How does an antibody hold on to a surface where greasy side chains sit right beside charged ones? Covering the first kind is favorable, while covering the second costs hydration that a polar partner must repay. That is the problem posed by the photosystem II reaction center protein Psb28 from cyanobacteria, at a site made of a helix and neighboring loops and strands. Every structure and verdict here comes from computation, and no affinity has been measured.

The target sequence is: MTARIQLAIGIDEEASDVKITRSKDGDTSVAVFFFESPNCMTGPNAATNEILGMYMIDEEGEIITRNVNAKFINGKSAGIEAIHKINGQYEWERFLRFMNRYAEANGMSLNKA

We start from an antibody Fv, with a heavy chain (HC) and a light chain (LC): VH: QVQLVQSGAEVKKPGASVKVSCKASGYTFTDDTISWVRQAPGQGLEWMGVIDFLDFTNYAQKLQGRVTMTTDTSTSTAYMELRSLRSDDTAVYYCARALTPSYDVWGQGTTVTVSS VL: DIQMTQSPSSLSASVGDRVTITCRASEDVSKYVSWYQQKPGKAPKLLIYAADKLGTGVPSRFSGSGSGTDFTLTISSLQPEDFATYYCQQNNKGYTFGQGTKLEIK

In silico complex, binder last:
Amino acid sequence: MTARIQLAIGIDEEASDVKITRSKDGDTSVAVFFFESPNCMTGPNAATNEILGMYMIDEEGEIITRNVNAKFINGKSAGIEAIHKINGQYEWERFLRFMNRYAEANGMSLNKA
Amino acid sequence: QVQLVQSGAEVKKPGASVKVSCKASGYTFTDDTISWVRQAPGQGLEWMGVIDFLDFTNYAQKLQGRVTMTTDTSTSTAYMELRSLRSDDTAVYYCARALTPSYDVWGQGTTVTVSS
Amino acid sequence: DIQMTQSPSSLSASVGDRVTITCRASEDVSKYVSWYQQKPGKAPKLLIYAADKLGTGVPSRFSGSGSGTDFTLTISSLQPEDFATYYCQQNNKGYTFGQGTKLEIK
């Protein structure tokens, strides 16, 4: 199964940028995803799509964050920001496996903040 | 076919440093974490730390300040350096990685002996 | 760091026996416990991950259970190749191994 991200169920998204920070003690990490022109908000069904969170989906299952915020500049949609907090080493390594698969599938670079 | 091959045995004096290498073969060293684990003679396993492909590290509290883990992706090699060696650092040192959550690969181990 | 305490430290058993080894974490580690088998002179081998999920190629006689602070490894019918030392490991906050349980014949 190809690694993918969905903001609305069934609609695949390409992240414009992902910034990752990790605490010095290694106990917590934060990944901030930005979607400049998300498919769920710019396609023919934009008015009916329900954004419930960000779903990170691969062969191991789903990773979900509900911390998703719309951004506006000059009254126009500027995109969606999703914030994923990762606690503990096991979930960090799970997230890294997803991110590597997703980044490879979408030709994107990962940024260490 | 996937292997982690470690550098050879080392004999060191107290106060010296040791740097153990762990070279991956049979796969691309780009999408995983490398853990380092040691085992003193007749003793249990002791986790030392981990480094990932973004170069984030997490070290065991006991070893903070004495250990440095690095990688060189161009040569598919991970390194563990332990400084200010003491006699109780005598152990077999392993590198390990999980290929999937259900399957791991371990290096053959590197014996480090610290004696005066 | 989180402490992991195994019980018992050693155990004698016969082929065919049901064997249970326990591990207690010093704080809540959710389901993030793995179990390893190690034979003399060899690197450890993963048996169980995420408390109860079987590692690749691991016989179904091995099983794990637990959540929070108390975890169990069970071997349902001991085989000759199962005589080894067993370690639990939490991987919620860094990694910490238990002190090991040596399983001996008889």

Numbering runs sequentially along each chain, without an antibody scheme. Binder residues carry HC or LC, and each step is compared with the parent sequence, the best design so far.

We begin with HC D31Y/V50T/N58Y and LC N92I. HC D31 hydrogen-bonds to target N100, HC V50 and N58 only graze the target, and LC N92 pairs backbones with target Q89. Predicted binding is weaker. HC Y58 reaches target D25 and G26, and the backbone pairing survives, but the bond to N100 disappears, as does LC Y32's hold on target E91. Those losses may outweigh the gain, and we keep the parent.

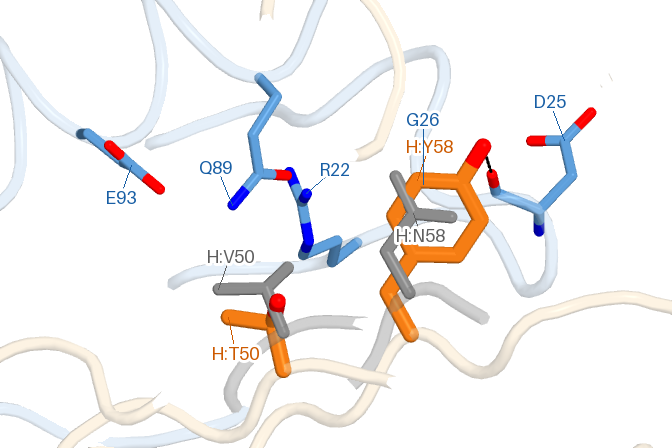
HC N58Y/V50T near target D25, G26 and Q89, with old side chains gray, new ones orange and target residues blue. Each close-up shows one of several predicted models, with close polar atoms joined by dashes; a bond that most other predictions lack is treated as absent in the text.

Now take HC F53L, in CDR-H2, where the phenylalanine rests against target L96, N100 and L110. Predicted binding is essentially unchanged. Leucine gives up L96 but keeps the other two, so a smaller hydrophobic group seems adequate. The swap is not carried forward.

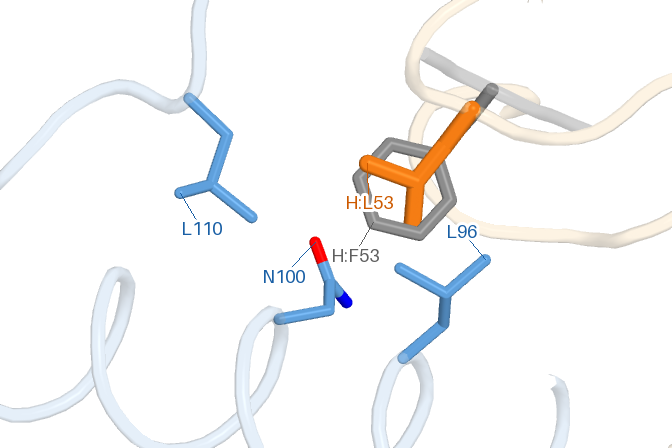
HC F53L beside target L96, N100 and L110.

Next comes LC Y32L/A50E/Y95S. LC Y32 lies against target Y90 and hydrogen-bonds to E91, LC A50 brushes Y90, and LC Y95 contacts Q89 while hydrogen-bonding to E93. This time predicted binding is much weaker, with no reliable docked structure. Removing two donors to glutamates while adding an acid nearby is a plausible cause. The parent stands.

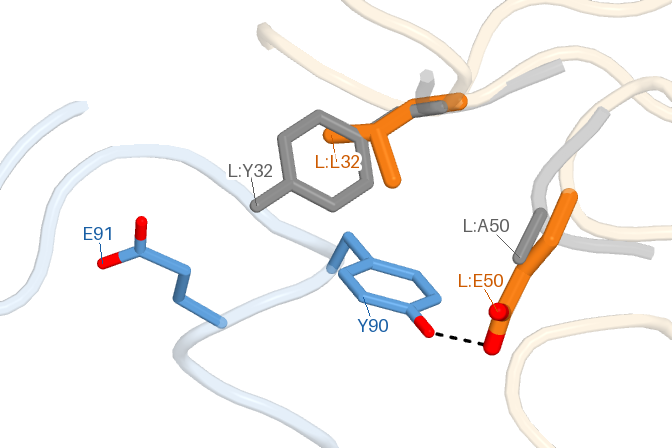
LC Y32L/A50E with target Y90 and E91.

HC T33Q changes a CDR-H1 threonine that sits against E93 on the target helix. Predicted binding becomes far weaker, and the model cannot place the antibody with confidence. Perhaps a long, polar side chain fits poorly here. We discard it.

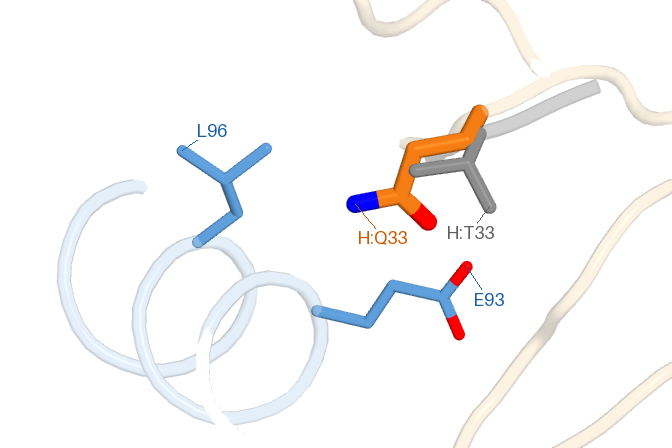
HC T33Q near target E93 and L96.

HC T33I replaces that same threonine, again starting from its contact with target E93. Predicted binding is stronger. Isoleucine keeps E93 and also reaches target L96. It branches at the beta carbon as threonine does, so it probably preserves the fit while adding hydrophobic surface. This becomes the parent sequence.

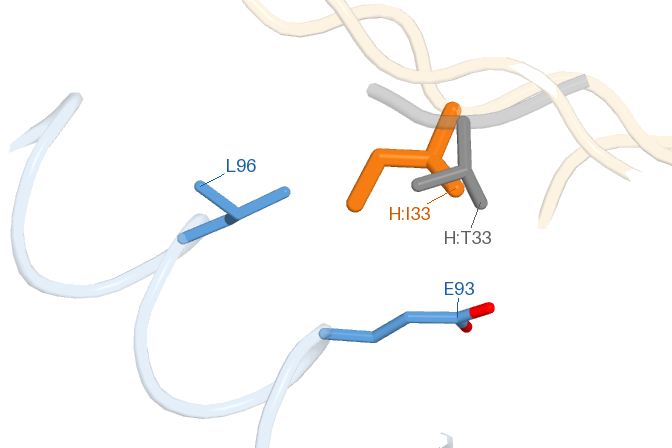
HC T33I beside target E93 and L96.

The following step combines HC F53Y/F56I/P101R with LC Y95F. HC F53 covers target L96 and N100, HC F56 meets R22, W92 and K112, HC P101 touches E60 and R97, and LC Y95 hydrogen-bonds to E93. The result is much weaker predicted binding, without a trustworthy pose. Losing the hydroxyl that serves E93 could matter, as could forcing arginine next to R97, but we cannot separate the four swaps. None is kept.

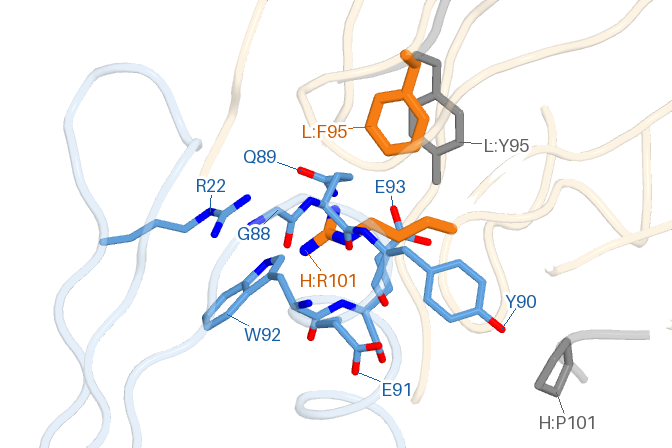
HC P101R and LC Y95F, overlaid on the parent's pose, with target residues including Q89, W92 and E93.

Consider LC S30Y/N91Q/N92Y/Y95K. LC S30 has no lasting contact, LC N91 and N92 pair backbones with target Y90 and Q89, and LC Y95 contacts Q89 and E93. Here we get stronger predicted binding. Both backbone bonds remain, LC Q91 leans on Y90, LC Y92 covers target N87 and G88, and LC K95 forms a salt bridge with E93. LC Y30 stays uninvolved. Charge pairing and added packing are likely contributors, though the credit belongs to the set. All four enter the parent sequence.

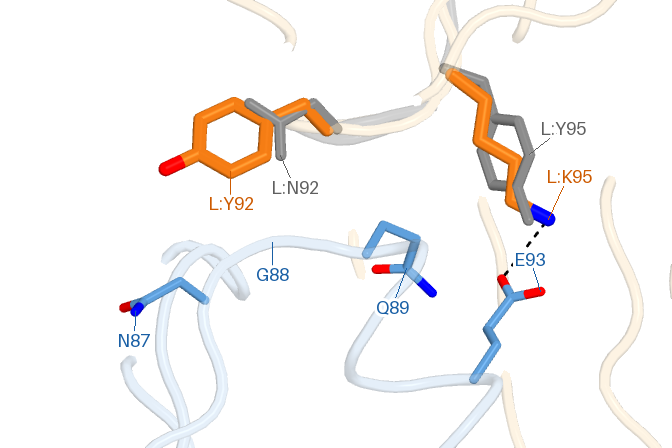
LC N92Y/Y95K with target N87, G88, Q89 and E93.

We turn to HC F53I/L54A with LC Y92R/G94S. HC F53 and L54 share target L96 and reach N100 and L110 respectively, LC Y92 covers N87 and G88, and LC G94 skims Q89. Predicted binding comes out far weaker. Both HC positions let go of the hydrophobic patch, and LC R92 makes backbone bonds but loses the ring's packing. Thinning both sides of the interface probably explains it, and the parent stays.

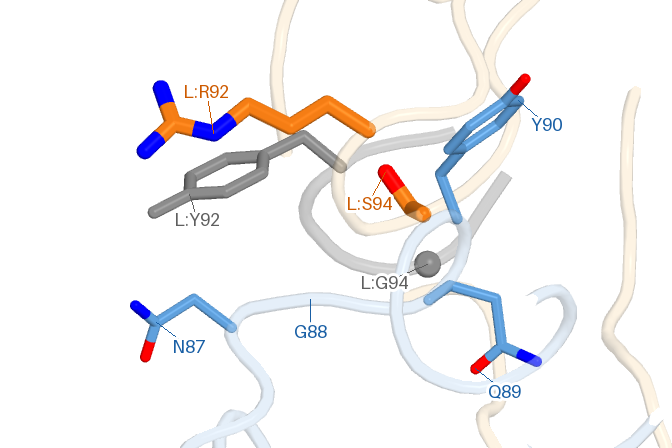
LC Y92R/G94S near target N87, G88, Q89 and Y90.

HC D55G removes a CDR-H2 aspartate that only just reaches target K112. Predicted binding holds about level. Glycine is equally marginal, which suggests that the acid is not making a useful ion pair. We keep the parent.

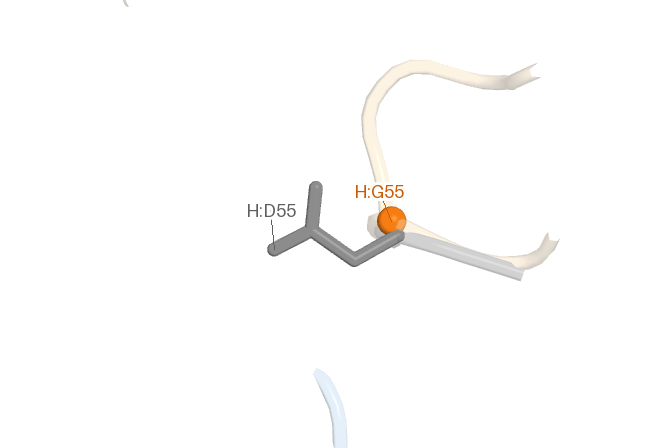
HC D55G, with no target residue close enough to draw.

Then we have HC I33T/D52E/F56L with LC K93H. HC I33 contacts target E93 and L96, HC D52 hydrogen-bonds to W92, HC F56 lies against R22, W92 and K112, and LC K93 touches D27. Much weaker binding is predicted, and no convincing complex emerges. The set undoes the isoleucine gain and alters two partners of W92, which may be too much disruption. It is dropped.

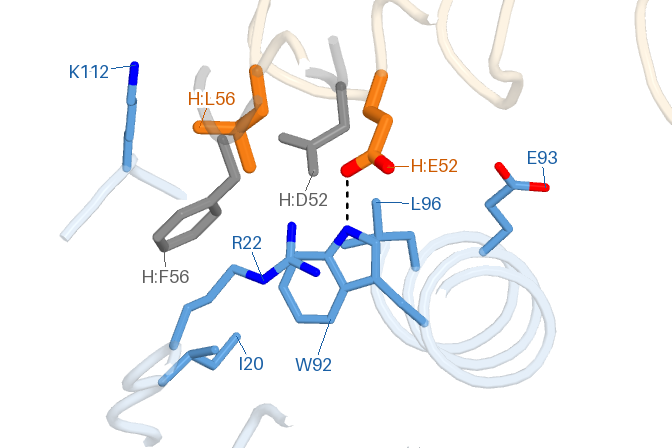
HC D52E/F56L with target residues including R22, W92, L96 and K112.

LC G94Y puts a ring into CDR-L3, where glycine scarcely meets target Q89. There is little difference in predicted binding. The tyrosine only grazes target D25 and D27, while neighboring contacts shift, some gained and some lost. The bulk seems tolerated without being useful, so the parent remains.

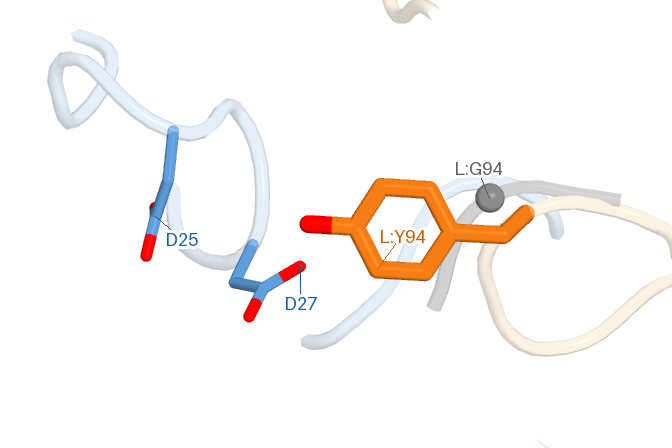
LC G94Y near target D25 and D27.

With HC I33L, we exchange the isoleucine on target E93 and L96 for its isomer. Predicted binding turns out weaker. Leucine retains E93 but misses L96. Since the two are similarly hydrophobic, the position of the branch is the likely difference. Isoleucine stays.

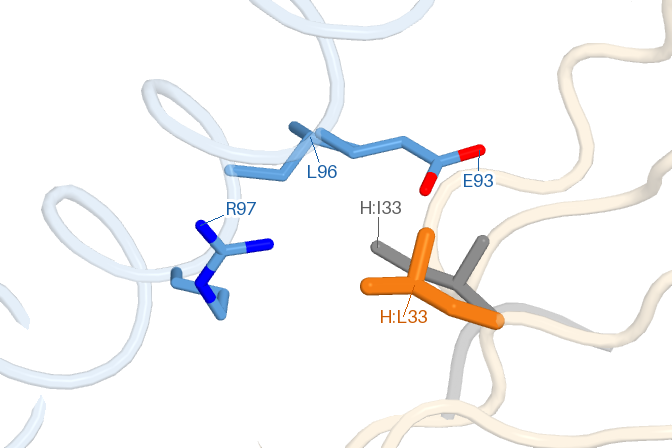
HC I33L with target E93, L96 and R97.

Another step joins HC V50A/F53H/N58F with LC Y32R. HC V50 brushes target Q89 and E93, HC F53 covers L96 and N100, HC N58 now hydrogen-bonds to Q89, and LC Y32 engages Y90 and E91. Predicted binding is far weaker, leaving no dependable structure to inspect. Replacing two aromatic contacts with more polar groups and removing the amide that binds Q89 could all contribute. We retain the parent.

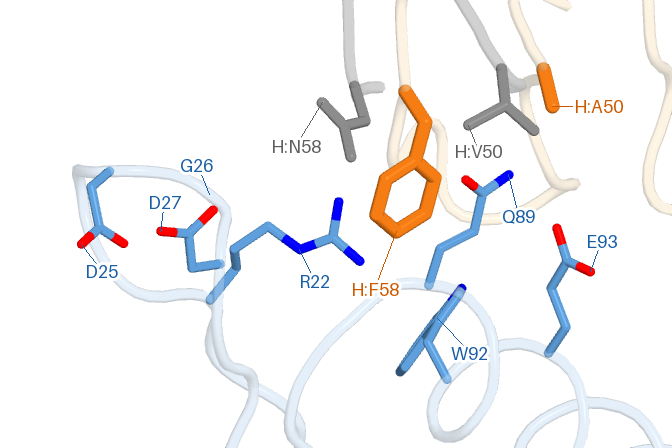
HC N58F/V50A with target residues including R22, D25, Q89 and E93.

Now try HC D55G/P101A/Y103K. HC D55 sits at the fringe of target K112, while in CDR-H3, HC P101 rests on target E60 and HC Y103 has no consistent partner. The prediction is stronger binding. HC A101 makes a backbone hydrogen bond to E60, HC T100 settles against that glutamate, and the HC L99 backbone bonds to target R101. HC G55 remains marginal and HC K103 makes no lasting contact. Since D55G alone was neutral, the CDR-H3 pair probably matters more, perhaps because replacing proline frees a backbone NH. This is the new parent sequence.

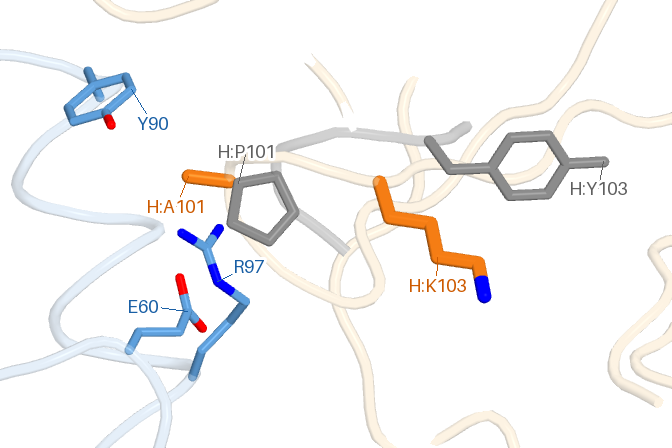
HC P101A/Y103K with target E60, Y90 and R97.

We move to HC L54I/A101V with LC Y92G. HC L54 now contacts target W92, L96, L110 and N111, HC A101 bonds to E60, and LC Y92 covers N87 and G88 while pairing backbones with Q89. Weaker predicted binding follows. HC I54 touches only L96 and K112, HC V101 contacts E60 without the hydrogen bond, and LC G92 hardly reaches the target. Any of these losses could be responsible, and the parent is kept.

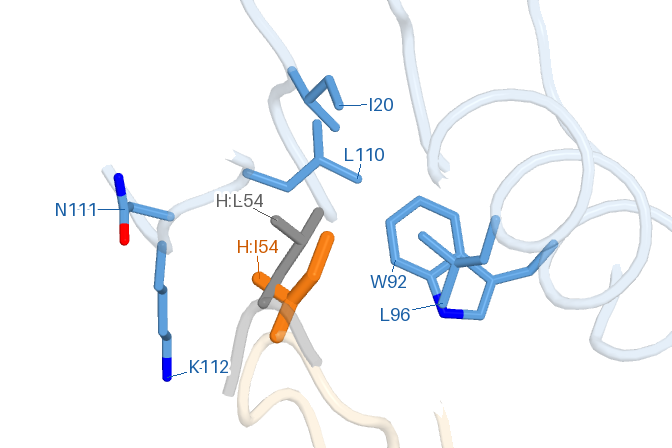
HC L54I with target residues including W92, L96, L110 and K112.

The best design overall therefore carries HC T33I/D55G/P101A/Y103K and LC S30Y/N91Q/N92Y/Y95K. Its interface is modelled with confidence, and its predicted binding is far stronger than at the start.

Its sequence is: VH: QVQLVQSGAEVKKPGASVKVSCKASGYTFTDDIISWVRQAPGQGLEWMGVIDFLGFTNYAQKLQGRVTMTTDTSTSTAYMELRSLRSDDTAVYYCARALTASKDVWGQGTTVTVSS VL: DIQMTQSPSSLSASVGDRVTITCRASEDVYKYVSWYQQKPGKAPKLLIYAADKLGTGVPSRFSGSGSGTDFTLTISSLQPEDFATYYCQQQYKGKTFGQGTKLEIK

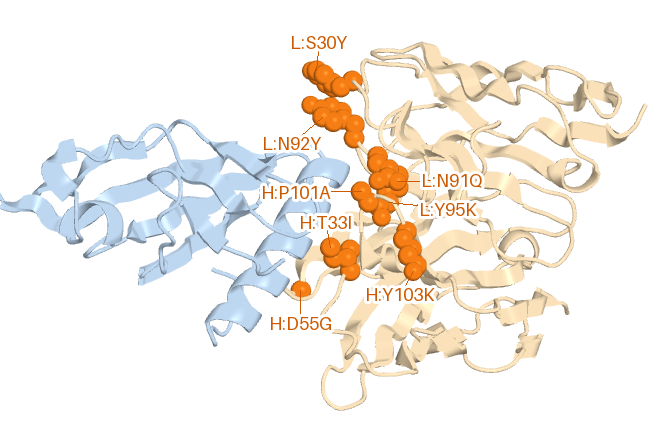
The whole final complex, with the target pale blue, the binder pale orange and side chains that differ from the start as orange spheres.

So what does Psb28 want? The predictions favor hydrophobic cover over target W92, L96 and L110, supplied by isoleucine at HC 33, phenylalanine or leucine at HC 53, leucine at HC 54 and phenylalanine at HC 56, with HC D52 hydrogen-bonding to W92. Around that patch, they favor a partner for each acid: LC Y32 for target E91, LC K95 for E93, and the backbone of a small residue at HC 101 for E60. LC 91 and 92 pair backbones with target Y90 and Q89, with a tyrosine at LC 92 adding packing. Most of these preferences are inferred from grouped swaps, and the clearest is HC 33, where isoleucine beats threonine, leucine and glutamine.

The predictions argue against a long polar side chain at that position, against trimming several packing residues at once, and against taking hydrogen-bond donors away from the glutamates. At the fringe, the swaps tried alone at HC 55 and LC 94 make little predicted difference.